Reading a nanobody interface, one trial at a time

The target is Immunity protein 22 of a polymorphic toxin system, from Bacillales; the sequence shown may be one domain of it. Immunity proteins of this kind protect bacteria from toxins that they or their kin produce. All structures and binding outcomes here are computed from models, and no experiment has yet tested them.

Target sequence: MAIYYFLFEAIPHEDNPERKEYSGAFVNCWVNSSDVNFALKSATSYVNDQGWEIIDVDEQNIVNRERYEEDDELEESLDCFDQAVNLGISAIFYTWPYDD

The binder is a nanobody, a single antibody domain that usually meets its target through three loops, CDR1, CDR2 and CDR3. Residues are numbered sequentially along each chain shown, not by an antibody scheme.

Starting design: QVQLVESGGGLVQAGGSLRLSCAASGFTLPIRAMHWYRQAPGKEREWVAAIMIRGGRTHYADSVKGRFTISRDNAKNTVYLQMNSLKPEDTAVYYCNVVTDDGLGKFDDYWGQGTQVTVSA

Backbone model:
């Protein structure tokens, strides 16, 4: 088992209410999996279930907790890493327009 | 240190054109996207356009679609906003915004000082 990290470019589905507020997003996704292909399928389903279409995969890596522990500015990402360890998957959306 | 240098603003008559530039330098993390925003007097800052550095995909606000084009110089971290068919409603300070990430899910953005665009009737 490993924690896979994906960085996606995504756009809202036509019927997504957030289409009125956002034109696109980068999506950070952490997945607990033994296989990168299953991890990608899980991440893709997770993002799609939230009303977003993935249009590109910008990053794909295995990540470990130690890298997040070295920087206090990574607290939100570390929480998402730990959520993936415990619950299987987590994500953070970075949308535009940027939301304060 | 990080620098964003905007240029190309000015005064133009309605129907005219301007080309804005934003040069980014001093970044130690990958740049993922560059955006243009604008803010007219007494209004909220409004997103205008985006270009994704990987693959060059572009996005536009509905109010500028078909009139504005965002592009980048392949050799430099410089983006341009070509503004055609300008209207008085386009009058604003235009800001460059650069988005970086650390490969660990932490995104940051950086803002330029802005360049004034004034479109006279």
């Amino acid at each position: 088992m490993a924690i896979y990290y994906f960085l996606f470019e995504a756009i809202p589905h036509e019927d997504n209410p957030e289409r009125k507020e956002y034109s696109g997003a980068f999506v950070n996704c952490w997945v607990n999996s033994s296989d990168v292909n299953f991890a990608l399928k899980s991440a893709t389903s997770y993002v799609n279930d939230q009303g977003w279409e993935i249009i590109d995969v910008d990053e794909q890596n295995i990540v470990n907790r130690e890298r997040y522990e070295e920087d206090d500015e990574l607290e939100e990402s570390l929480d998402c890493f730990d959520q993936a360890v415990n619950l299987g998957i987590s994500a953070i959306f970075y949308t535009w327009p940027y939301d304060d | 240190q990080v620098q964003l240098v905007e240029s190309g603003g000015g005064l133009v008559q309605a129907g005219g054109s301007l080309r804005l530039s934003c040069a980014a330098s001093g970044f130690t993390l990958p740049i993922r996207a560059m955006h243009w925003y604008r803010q007219a007097p007494g209004k909220e800052r409004e997103w205008v356009a985006a270009i994704m550095i990987r693959g060059g995909r572009t996005h536009y606000a509905d109010s500028v679609k078909g009139r504005f084009t965002i592009s980048r110089d392949n050799a430099k971290n410089t983006v341009y906003l070509q503004m055609n068919s300008l209207k008085p409603e386009d009058t604003a300070v235009y800001y460059c915004n650069v988005v970086t990430d650390d490969g660990l899910g932490k995104f940051d953005d950086y803002w330029g000082q802005g360049t004034q665009v004034t479109v006279s009737a």

In the starting model, the binder lies across a target surface built mostly of strands. From CDR1, Arg32 forms a salt bridge with target Glu59, Ala33 touches Phe26, and His35 meets Trp96. From CDR2, Met52 lies against Glu9, Phe26 and Trp96, Arg54 pairs with Asp58, Arg57 touches Ile55, and His59 touches Trp96. From CDR3, Val99 meets Tyr94, Leu104 covers Arg67 and Tyr68, Lys106 lies along Glu73 and Leu74, and Phe107 sits among Leu7, Phe26, Asn28 and Tyr94. Two framework residues help: Trp47 contacts Ser23, Trp96 and Pro97, and the Tyr37 side chain hydrogen-bonds to the backbone of Tyr98.

Each trial mutates the incumbent, the best design so far. A mutation set is carried forward only if it becomes the new incumbent.

1. Trial 1. What follows from Arg54Phe/Val99Tyr/Asp101Thr/Leu104Thr, one mutation in CDR2 and three in CDR3? Prediction: binding is greatly reduced, and the starting design remains the incumbent. The model no longer finds a clear placement for the binder. Arg54 had paired with Asp58, Val99 had touched Tyr94, and Leu104 had covered Arg67 and Tyr68. One likely factor is that phenylalanine has no charge to offer Asp58, but the four effects cannot be separated.

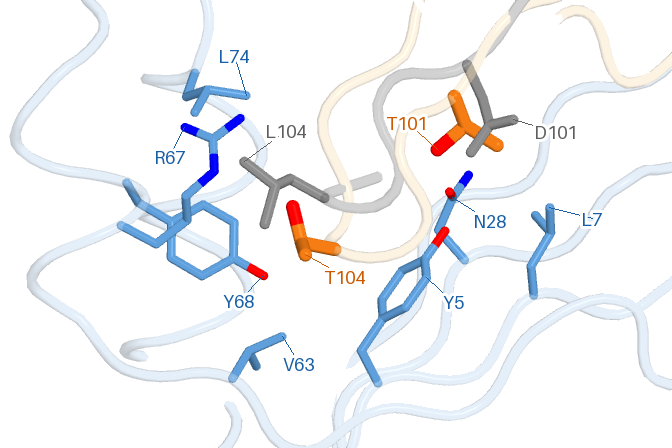
Close-up of Leu104Thr and Asp101Thr, with the old side chains in gray, the new ones in orange and target residues, including Tyr5, Leu7, Arg67 and Tyr68, in blue. Here and below, any dashes link polar atoms that lie close in one sampled model; a bond that most other predictions lack is treated as absent in the text.

2. Trial 2. How does the design respond to Arg54Asp/Gly103Ala/Gly105Leu/Phe107Tyr? Prediction: affinity is much lower, so the incumbent stands. Again the binder has no well-defined placement. Arg54 had faced Asp58, the backbone of Gly105 had hydrogen-bonded to Ser77, and Phe107 had sat among Leu7, Phe26, Asn28 and Tyr94. An aspartate at 54 would probably repel Asp58, though its three companions may contribute just as much.

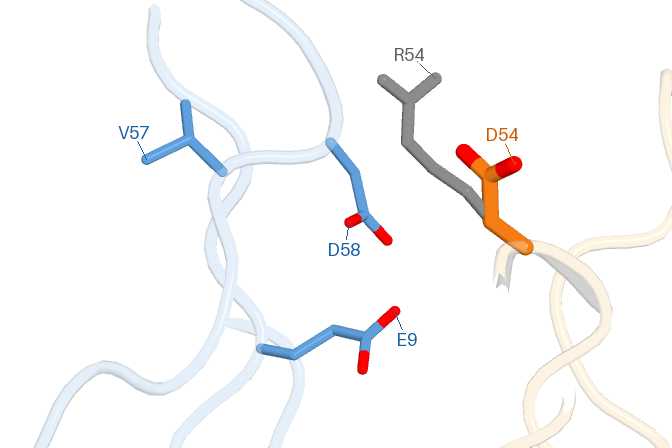
Close-up of Arg54Asp, laid onto the earlier design's pose, with target residues Glu9, Val57 and Asp58.

3. Trial 3. What do the CDR2 mutations Met52Ser/Arg57His do together? Prediction: binding is improved, and both mutations carry forward in a new incumbent. Met52 had touched Glu9, Phe26 and Trp96; Ser52 gives up that broad contact and hydrogen-bonds to Glu9. His57 keeps the contact with Ile55 that Arg57 had. A small polar side chain plausibly suits acidic Glu9 better than methionine does, but the pair is not tested apart.

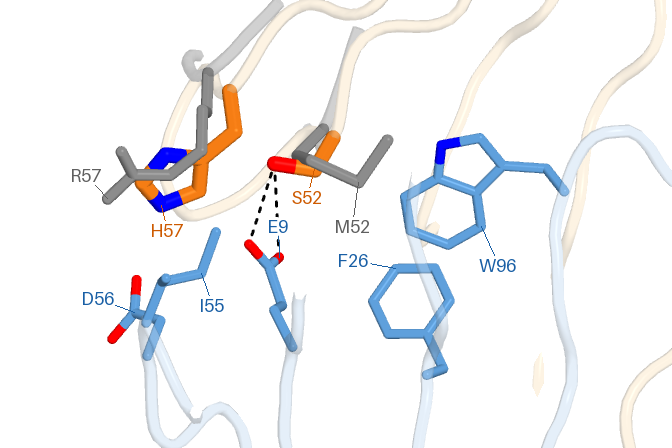
Close-up of Met52Ser and Arg57His, with target residues Glu9, Phe26, Ile55, Asp56 and Trp96.

4. Trial 4. What is the effect of Ala50Leu/Phe107Val, which enlarges a CDR2 residue and trims a CDR3 one? Prediction: the effect is strongly negative, and the incumbent is kept. Leu50 rests more firmly against Trp96, while Val107 keeps only Tyr94 of Phe107's four partners. His59 also loses its hydrogen bond to the backbone of Ser23. The smaller side chain at 107 probably fills its pocket less well, but Ala50Leu could equally be at fault.

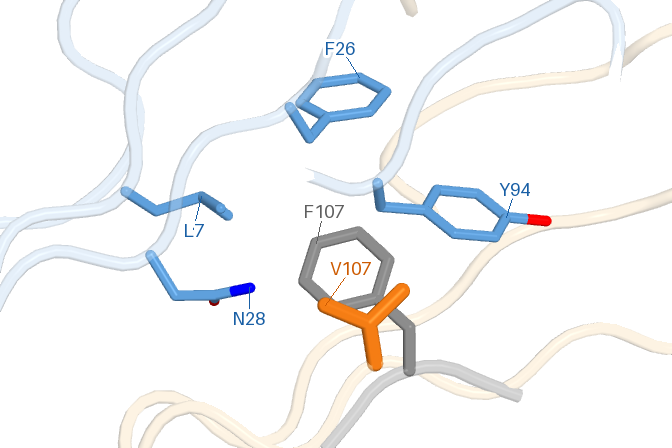
Close-up of Phe107Val, with target residues Leu7, Phe26, Asn28 and Tyr94.

5. Trial 5. Does Arg54Ser/Asp102Asn, one mutation in CDR2 and one in CDR3, alter the outcome? Prediction: binding is essentially unchanged, and neither mutation is adopted. The Arg54 side chain had hydrogen-bonded to the backbone of Val57 and lain against Asp58; Ser54 hydrogen-bonds to Asp58 instead. Residue 102 touches Leu74 only lightly in either form. Serine's polarity may be enough to keep Asp58 satisfied.

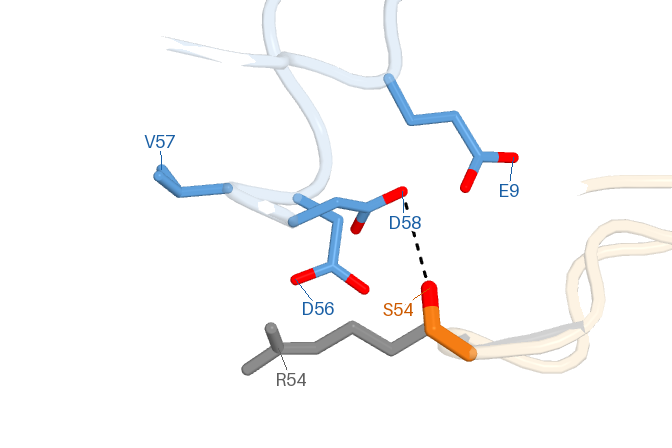
Close-up of Arg54Ser, with target residues Glu9, Asp56, Val57 and Asp58.

6. Trial 6. What happens with the neighboring CDR3 mutations Lys106Gly/Phe107Tyr? Prediction: affinity is far lower, and the incumbent is unchanged. The binder loses its clear placement. Lys106 had lain along Glu73 and Leu74, and Phe107 had filled the space between Leu7, Phe26, Asn28 and Tyr94. Glycine has no side chain to cover Glu73 and Leu74, a likely part of the loss, though the tyrosine may matter too.

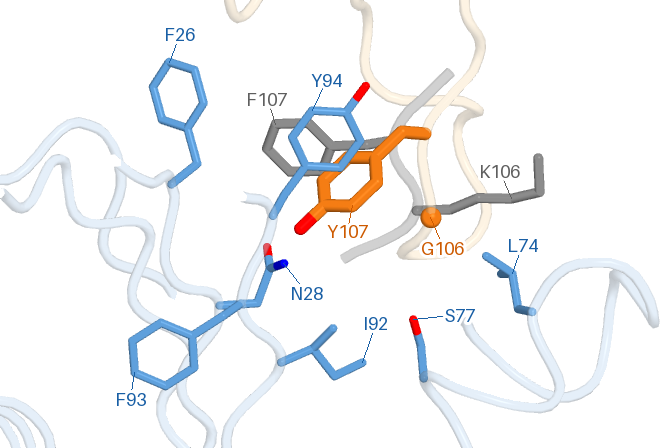
Close-up of Phe107Tyr and Lys106Gly, laid onto the earlier design's pose, with target residues including Phe26, Asn28, Leu74 and Tyr94.

7. Trial 7. What do two added aromatic rings do in His59Phe/Gly103Trp? Prediction: binding is about the same, so the incumbent stays. Phe59 keeps the contacts with Ser23 and Trp96 and adds Ile11, but loses the side-chain hydrogen bond to the Ser23 backbone. Trp103 reaches Glu59, where Gly103 had only grazed Tyr5. Elsewhere, the Leu104 backbone loses its hydrogen bond to Tyr68. The added nonpolar contact may simply offset the lost polar ones.

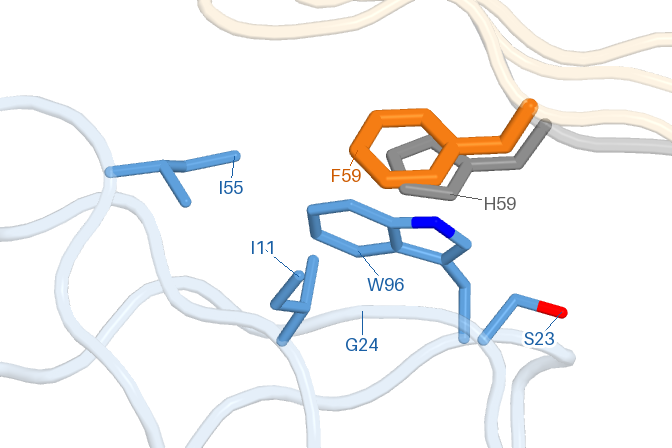
Close-up of His59Phe, with target residues Ile11, Ser23, Gly24, Ile55 and Trp96.

8. Trial 8. How does Ala50Pro/Gly103Gln/Leu104Val/Phe107Leu fare, with one mutation in CDR2 and three in CDR3? Prediction: binding is severely reduced, and the incumbent remains. No dependable placement emerges. Leu104 had covered Arg67 and Tyr68, and Phe107 had held its four-residue pocket. Valine and leucine are smaller than the residues they replace, so weaker filling is a fair inference; the proline and glutamine leave the cause open.

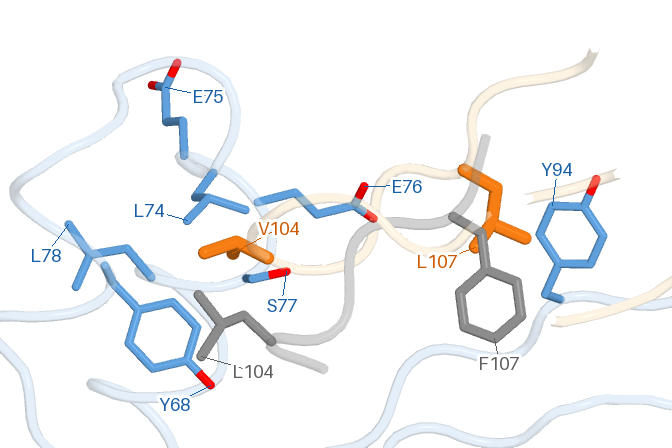
Close-up of Leu104Val and Phe107Leu, laid onto the earlier design's pose, with target residues including Tyr68, Leu74, Ser77 and Tyr94.

9. Trial 9. What comes of Leu104Met/Phe107Tyr, two fairly conservative CDR3 mutations? Prediction: the effect is negative and large, and the incumbent holds. The model again fails to settle the binder. Before the change, Leu104 touches Arg67 and Tyr68, and Phe107 sits among Leu7, Phe26, Asn28 and Tyr94. Tyrosine brings a polar hydroxyl into a largely nonpolar pocket, which may be unfavorable, but the contacts cannot say which mutation does the harm.

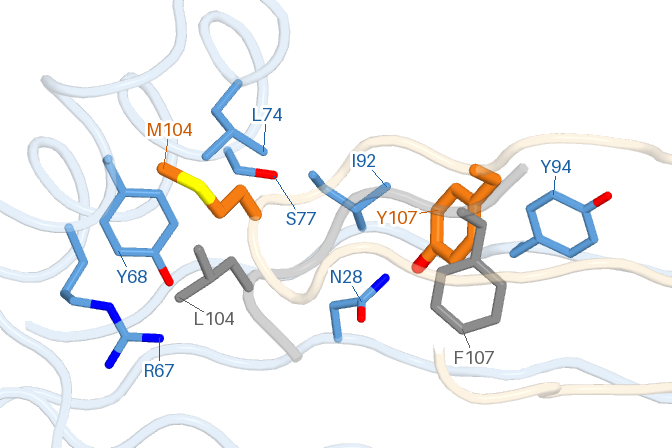
Close-up of Phe107Tyr and Leu104Met, laid onto the earlier design's pose, with target residues including Asn28, Arg67, Tyr68 and Tyr94.

10. Trial 10. What does Asp101Gly/Phe107Val do to CDR3? Prediction: binding is unchanged, and the incumbent is retained. Asp101 had only light contact with Tyr5 and Leu7, and Gly101 has none that lasts. Val107 again keeps Tyr94 alone, yet His57 gains contact with Glu9 and the Gly103 backbone hydrogen-bonds to Asn61. These gains may compensate. Valine at 107 is therefore not ruinous in every setting, which deepens the doubt about Ala50Leu in trial 4.

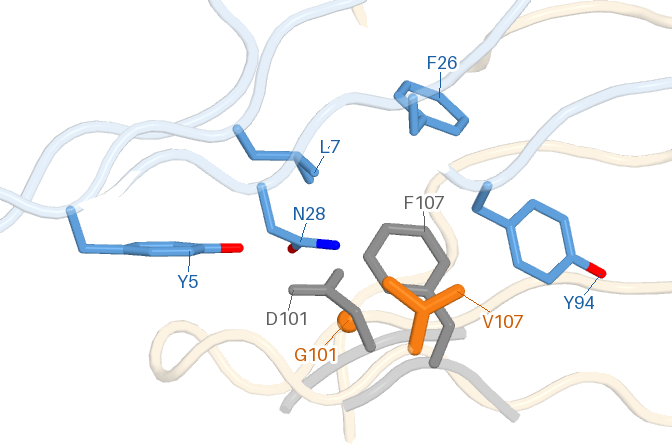
Close-up of Phe107Val and Asp101Gly, with target residues Tyr5, Leu7, Phe26, Asn28 and Tyr94.

11. Trial 11. What is the result of Ala33Ser/Gly55Arg/Asp101Ser/Lys106Leu, spread over all three loops? Prediction: affinity is higher, and all four mutations enter the new incumbent. Arg55 forms a salt bridge with Asp56, which Gly55 had only brushed. Ser33 still touches Phe26, Leu106 still covers Glu73 and Leu74, and Ser101 keeps its light contacts. Arg32 also gains a salt bridge with Asp58. Added positive charge against an acidic patch is a plausible reason, though no single mutation is isolated.

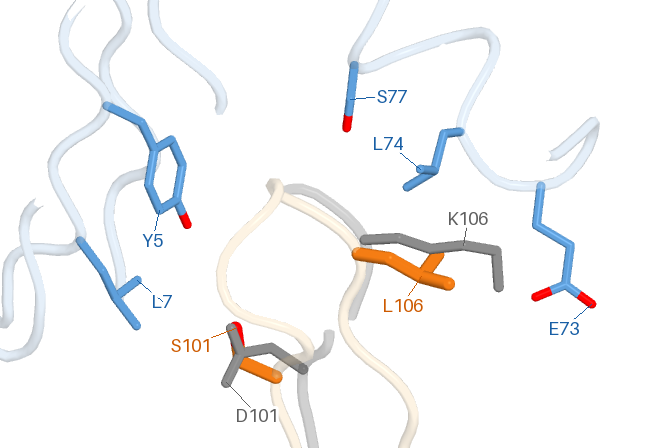
Close-up of Lys106Leu and Asp101Ser, with target residues Tyr5, Leu7, Glu73, Leu74 and Ser77.

12. Trial 12. What does Arg32Gly/Gly103Lys/Leu104Arg/Phe107Leu do to the new incumbent? Prediction: binding is drastically reduced, and the incumbent is not replaced. The binder's placement becomes unclear. Arg32 had bridged to both Asp58 and Glu59, Leu104 had covered Arg67, Tyr68 and Leu74, and Phe107 had filled its usual pocket. Losing the charge at 32 probably hurts beside two acids, but the other three mutations are inseparable from it.

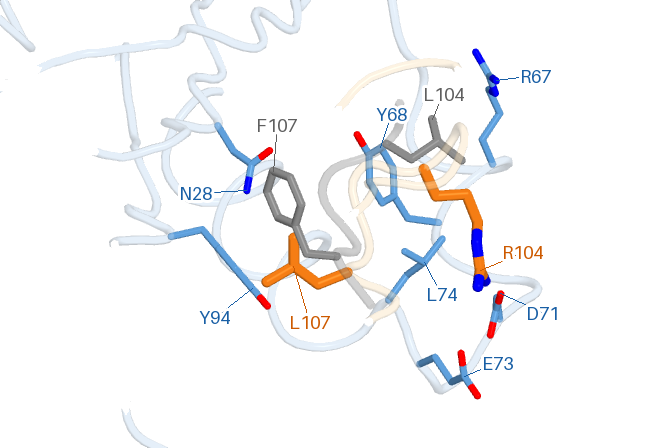
Close-up of Leu104Arg and Phe107Leu, laid onto the earlier design's pose, with target residues including Arg67, Tyr68, Leu74 and Tyr94.

13. Trial 13. How does His57Met/Leu104Phe, in CDR2 and CDR3, change the outcome? Prediction: affinity is lower, and the incumbent stays in place. Met57 still touches Glu9 and Ile55 but loses histidine's hydrogen bond to Glu9. Phe104 shifts toward Asn61 and Val63, keeping Arg67 but leaving the side-chain contacts with Tyr68 and Leu74. Nonpolar methionine is likely a poorer partner for an acid, though the shift at 104 may also count.

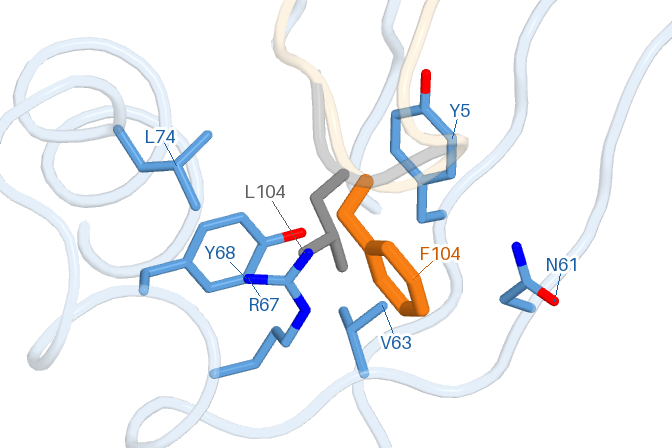
Close-up of Leu104Phe, with target residues Tyr5, Asn61, Val63, Arg67, Tyr68 and Leu74.

14. Trial 14. What do two tryptophans do in Ala50Trp/Ser101Trp? Prediction: the effect is strongly negative, so the incumbent survives. Yet Trp50 still meets Trp96, and Trp101 gains Tyr5, Leu7 and Glu59, including a hydrogen bond to Tyr5. Meanwhile Arg32 loses its salt bridge with Asp58, and Tyr37 loses its hydrogen bond to the Tyr98 backbone. The added bulk may push neighbors out of place, an effect that more contacts do not repay.

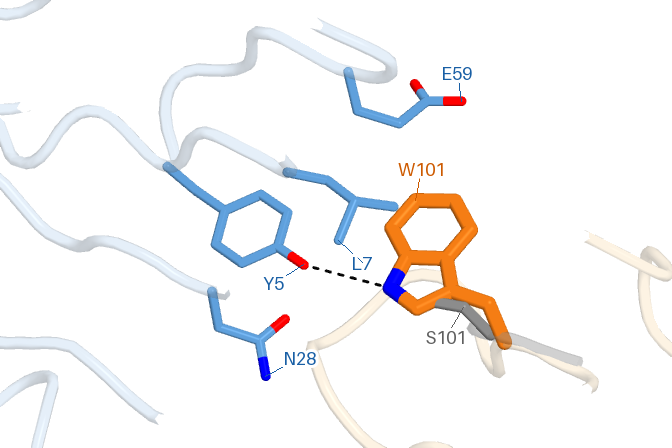
Close-up of Ser101Trp, with target residues Tyr5, Leu7, Asn28 and Glu59.

15. Trial 15. What follows from Ser33Phe/Arg55Leu/Gly105Trp/Phe107Leu? Prediction: binding is much reduced, and the incumbent is untouched. Phe33 adds Trp96 to its contact with Phe26, but Leu55 loses the salt bridge with Asp56, and Leu107 keeps only Tyr94. The residue 105 backbone trades its hydrogen bond to Asn28 for one to Ser77. Removing a positive charge beside Asp56 is a probable cost, among several possible ones.

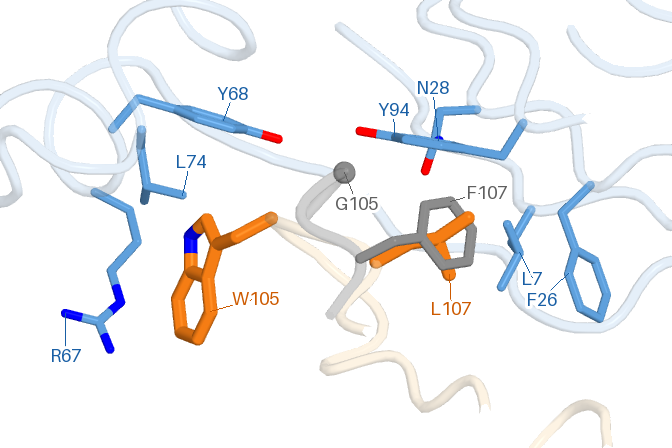
Close-up of Gly105Trp and Phe107Leu, with target residues including Leu7, Phe26, Asn28, Leu74 and Tyr94.

16. Trial 16. What does Ala50Ile/Val99Ser/Ser101Phe/Asp109Glu change? Prediction: affinity is lower, and the incumbent carries on. Ser99 loses the contact with Tyr94 that Val99 had. Phe101 now reaches Leu7, Phe26, Asn28 and Tyr94, the very residues that Phe107 occupies, while Phe107 loses Leu7. The two rings may compete for the same space. Arg32 also loses its salt bridge with Asp58, and the blame cannot be divided.

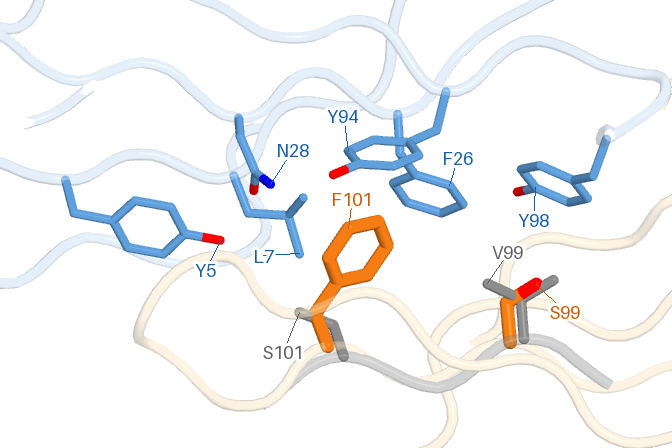
Close-up of Ser101Phe and Val99Ser, with target residues Tyr5, Leu7, Phe26, Asn28, Tyr94 and Tyr98.

17. Trial 17. What happens when two side chains are removed by Ser33Gly/His57Gly? Prediction: binding is far weaker, and the incumbent remains. Gly33 only skims Phe26, and Gly57 has no lasting contact, whereas His57 had hydrogen-bonded to Glu9 and touched Ile55. Arg32 loses its salt bridge with Asp58, and His59 its hydrogen bond to Glu9. Glycine's missing side chains likely explain part of the loss, without showing which position matters more.

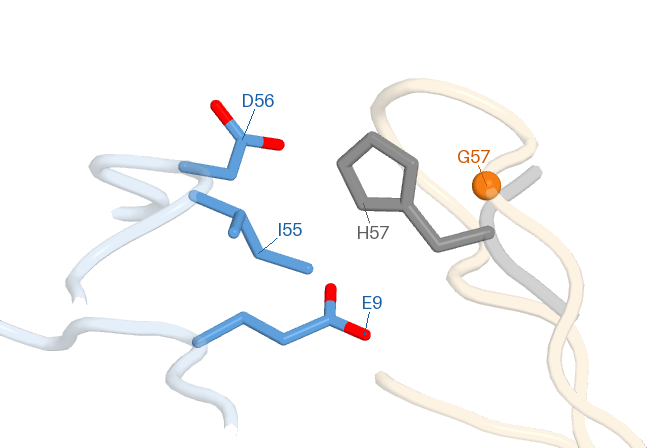
Close-up of His57Gly, with target residues Glu9, Ile55 and Asp56.

18. Trial 18. What does Pro30Lys/His59Tyr do, in CDR1 and CDR2? Prediction: binding is improved, and both mutations join the new incumbent. Tyr59 keeps the hydrogen bond to Glu9 and the contact with Trp96, and adds contacts with Ile11 and Ser23, though it loses histidine's hydrogen bond to the Ser23 backbone. Residue 30 has no lasting target contact before or after. Tyrosine plausibly helps by joining an aromatic ring to a polar group; any part played by Lys30 is unexplained.

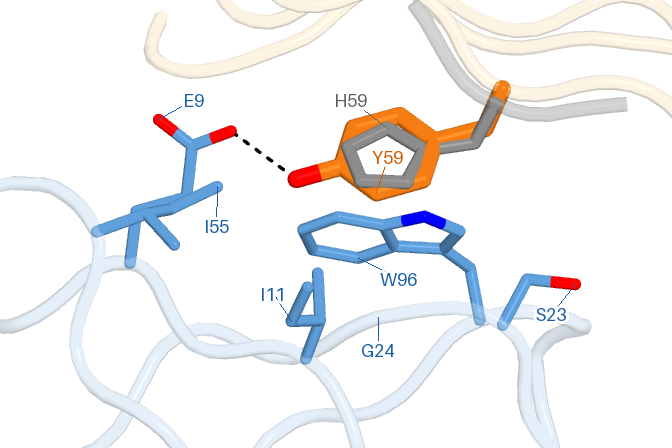
Close-up of His59Tyr, with target residues Glu9, Ile11, Ser23, Gly24, Ile55 and Trp96.

19. Trial 19. How does His35Leu/Gly105Ser affect the design? Prediction: affinity is lower, and the incumbent keeps its place. Leu35 still touches Trp96. Ser105 hydrogen-bonds to Ser77 through its side chain, but the backbone bond to Asn28 disappears. Nearby, Val99 loses Tyr94, Leu106 loses Leu74, and Phe107 loses Leu7. New polar contacts with Glu59 probably do not make up for this lost nonpolar contact, and either mutation could be responsible.

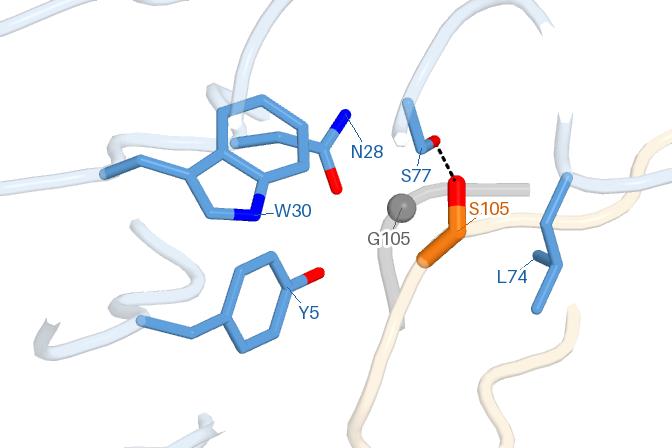
Close-up of Gly105Ser, with target residues Tyr5, Asn28, Trp30, Leu74 and Ser77.

The best design overall is the one from trial 18. It carries Pro30Lys, Ala33Ser, Met52Ser, Gly55Arg, Arg57His, His59Tyr, Asp101Ser and Lys106Leu, and its predicted affinity is far higher than that of the starting design.

Final design: QVQLVESGGGLVQAGGSLRLSCAASGFTLKIRSMHWYRQAPGKEREWVAAISIRRGHTYYADSVKGRFTISRDNAKNTVYLQMNSLKPEDTAVYYCNVVTSDGLGLFDDYWGQGTQVTVSA

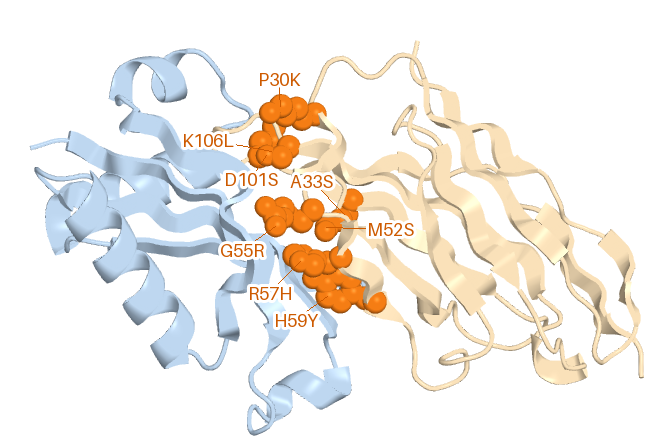
The whole final complex, with the target in pale blue, the binder in pale orange and the side chains that differ from the start as orange spheres.

What this target wants from a binder

The predictions favor positive charge opposite the target's acidic strand residues. Arg32 faces Asp58 and Glu59, while Arg54 and Arg55 face Asp56 and Asp58. Serine is tolerated at 54, but aspartate and phenylalanine there appear only in sets with large losses. Near Glu9, polar side chains are favored: Ser52, His57 and Tyr59. At 59, phenylalanine is neutral in its set, while tyrosine belongs to an improved one.

CDR3 supplies the nonpolar grip. Phe107 belongs among Leu7, Phe26, Asn28 and Tyr94; tyrosine and leucine there always accompany large losses, while valine gives one large loss and one neutral result. Leu104 suits Arg67, Tyr68 and Leu74, and all five replacements tried fall in losing sets. Val99 serves Tyr94, and Leu106 serves Leu74.

Small residues matter too. Every larger residue tried at Ala50 and Gly105 comes with a loss, as do phenylalanine and tryptophan at 101, where serine or glycine is accepted. Position 33 does best in these sets with serine, and His35 is worth keeping against Trp96. The predictions advise against removing the arginines, crowding the loops with large rings, or judging a mutation by the number of contacts it gains. Most mutations are tried in company, so these are leanings, not proofs.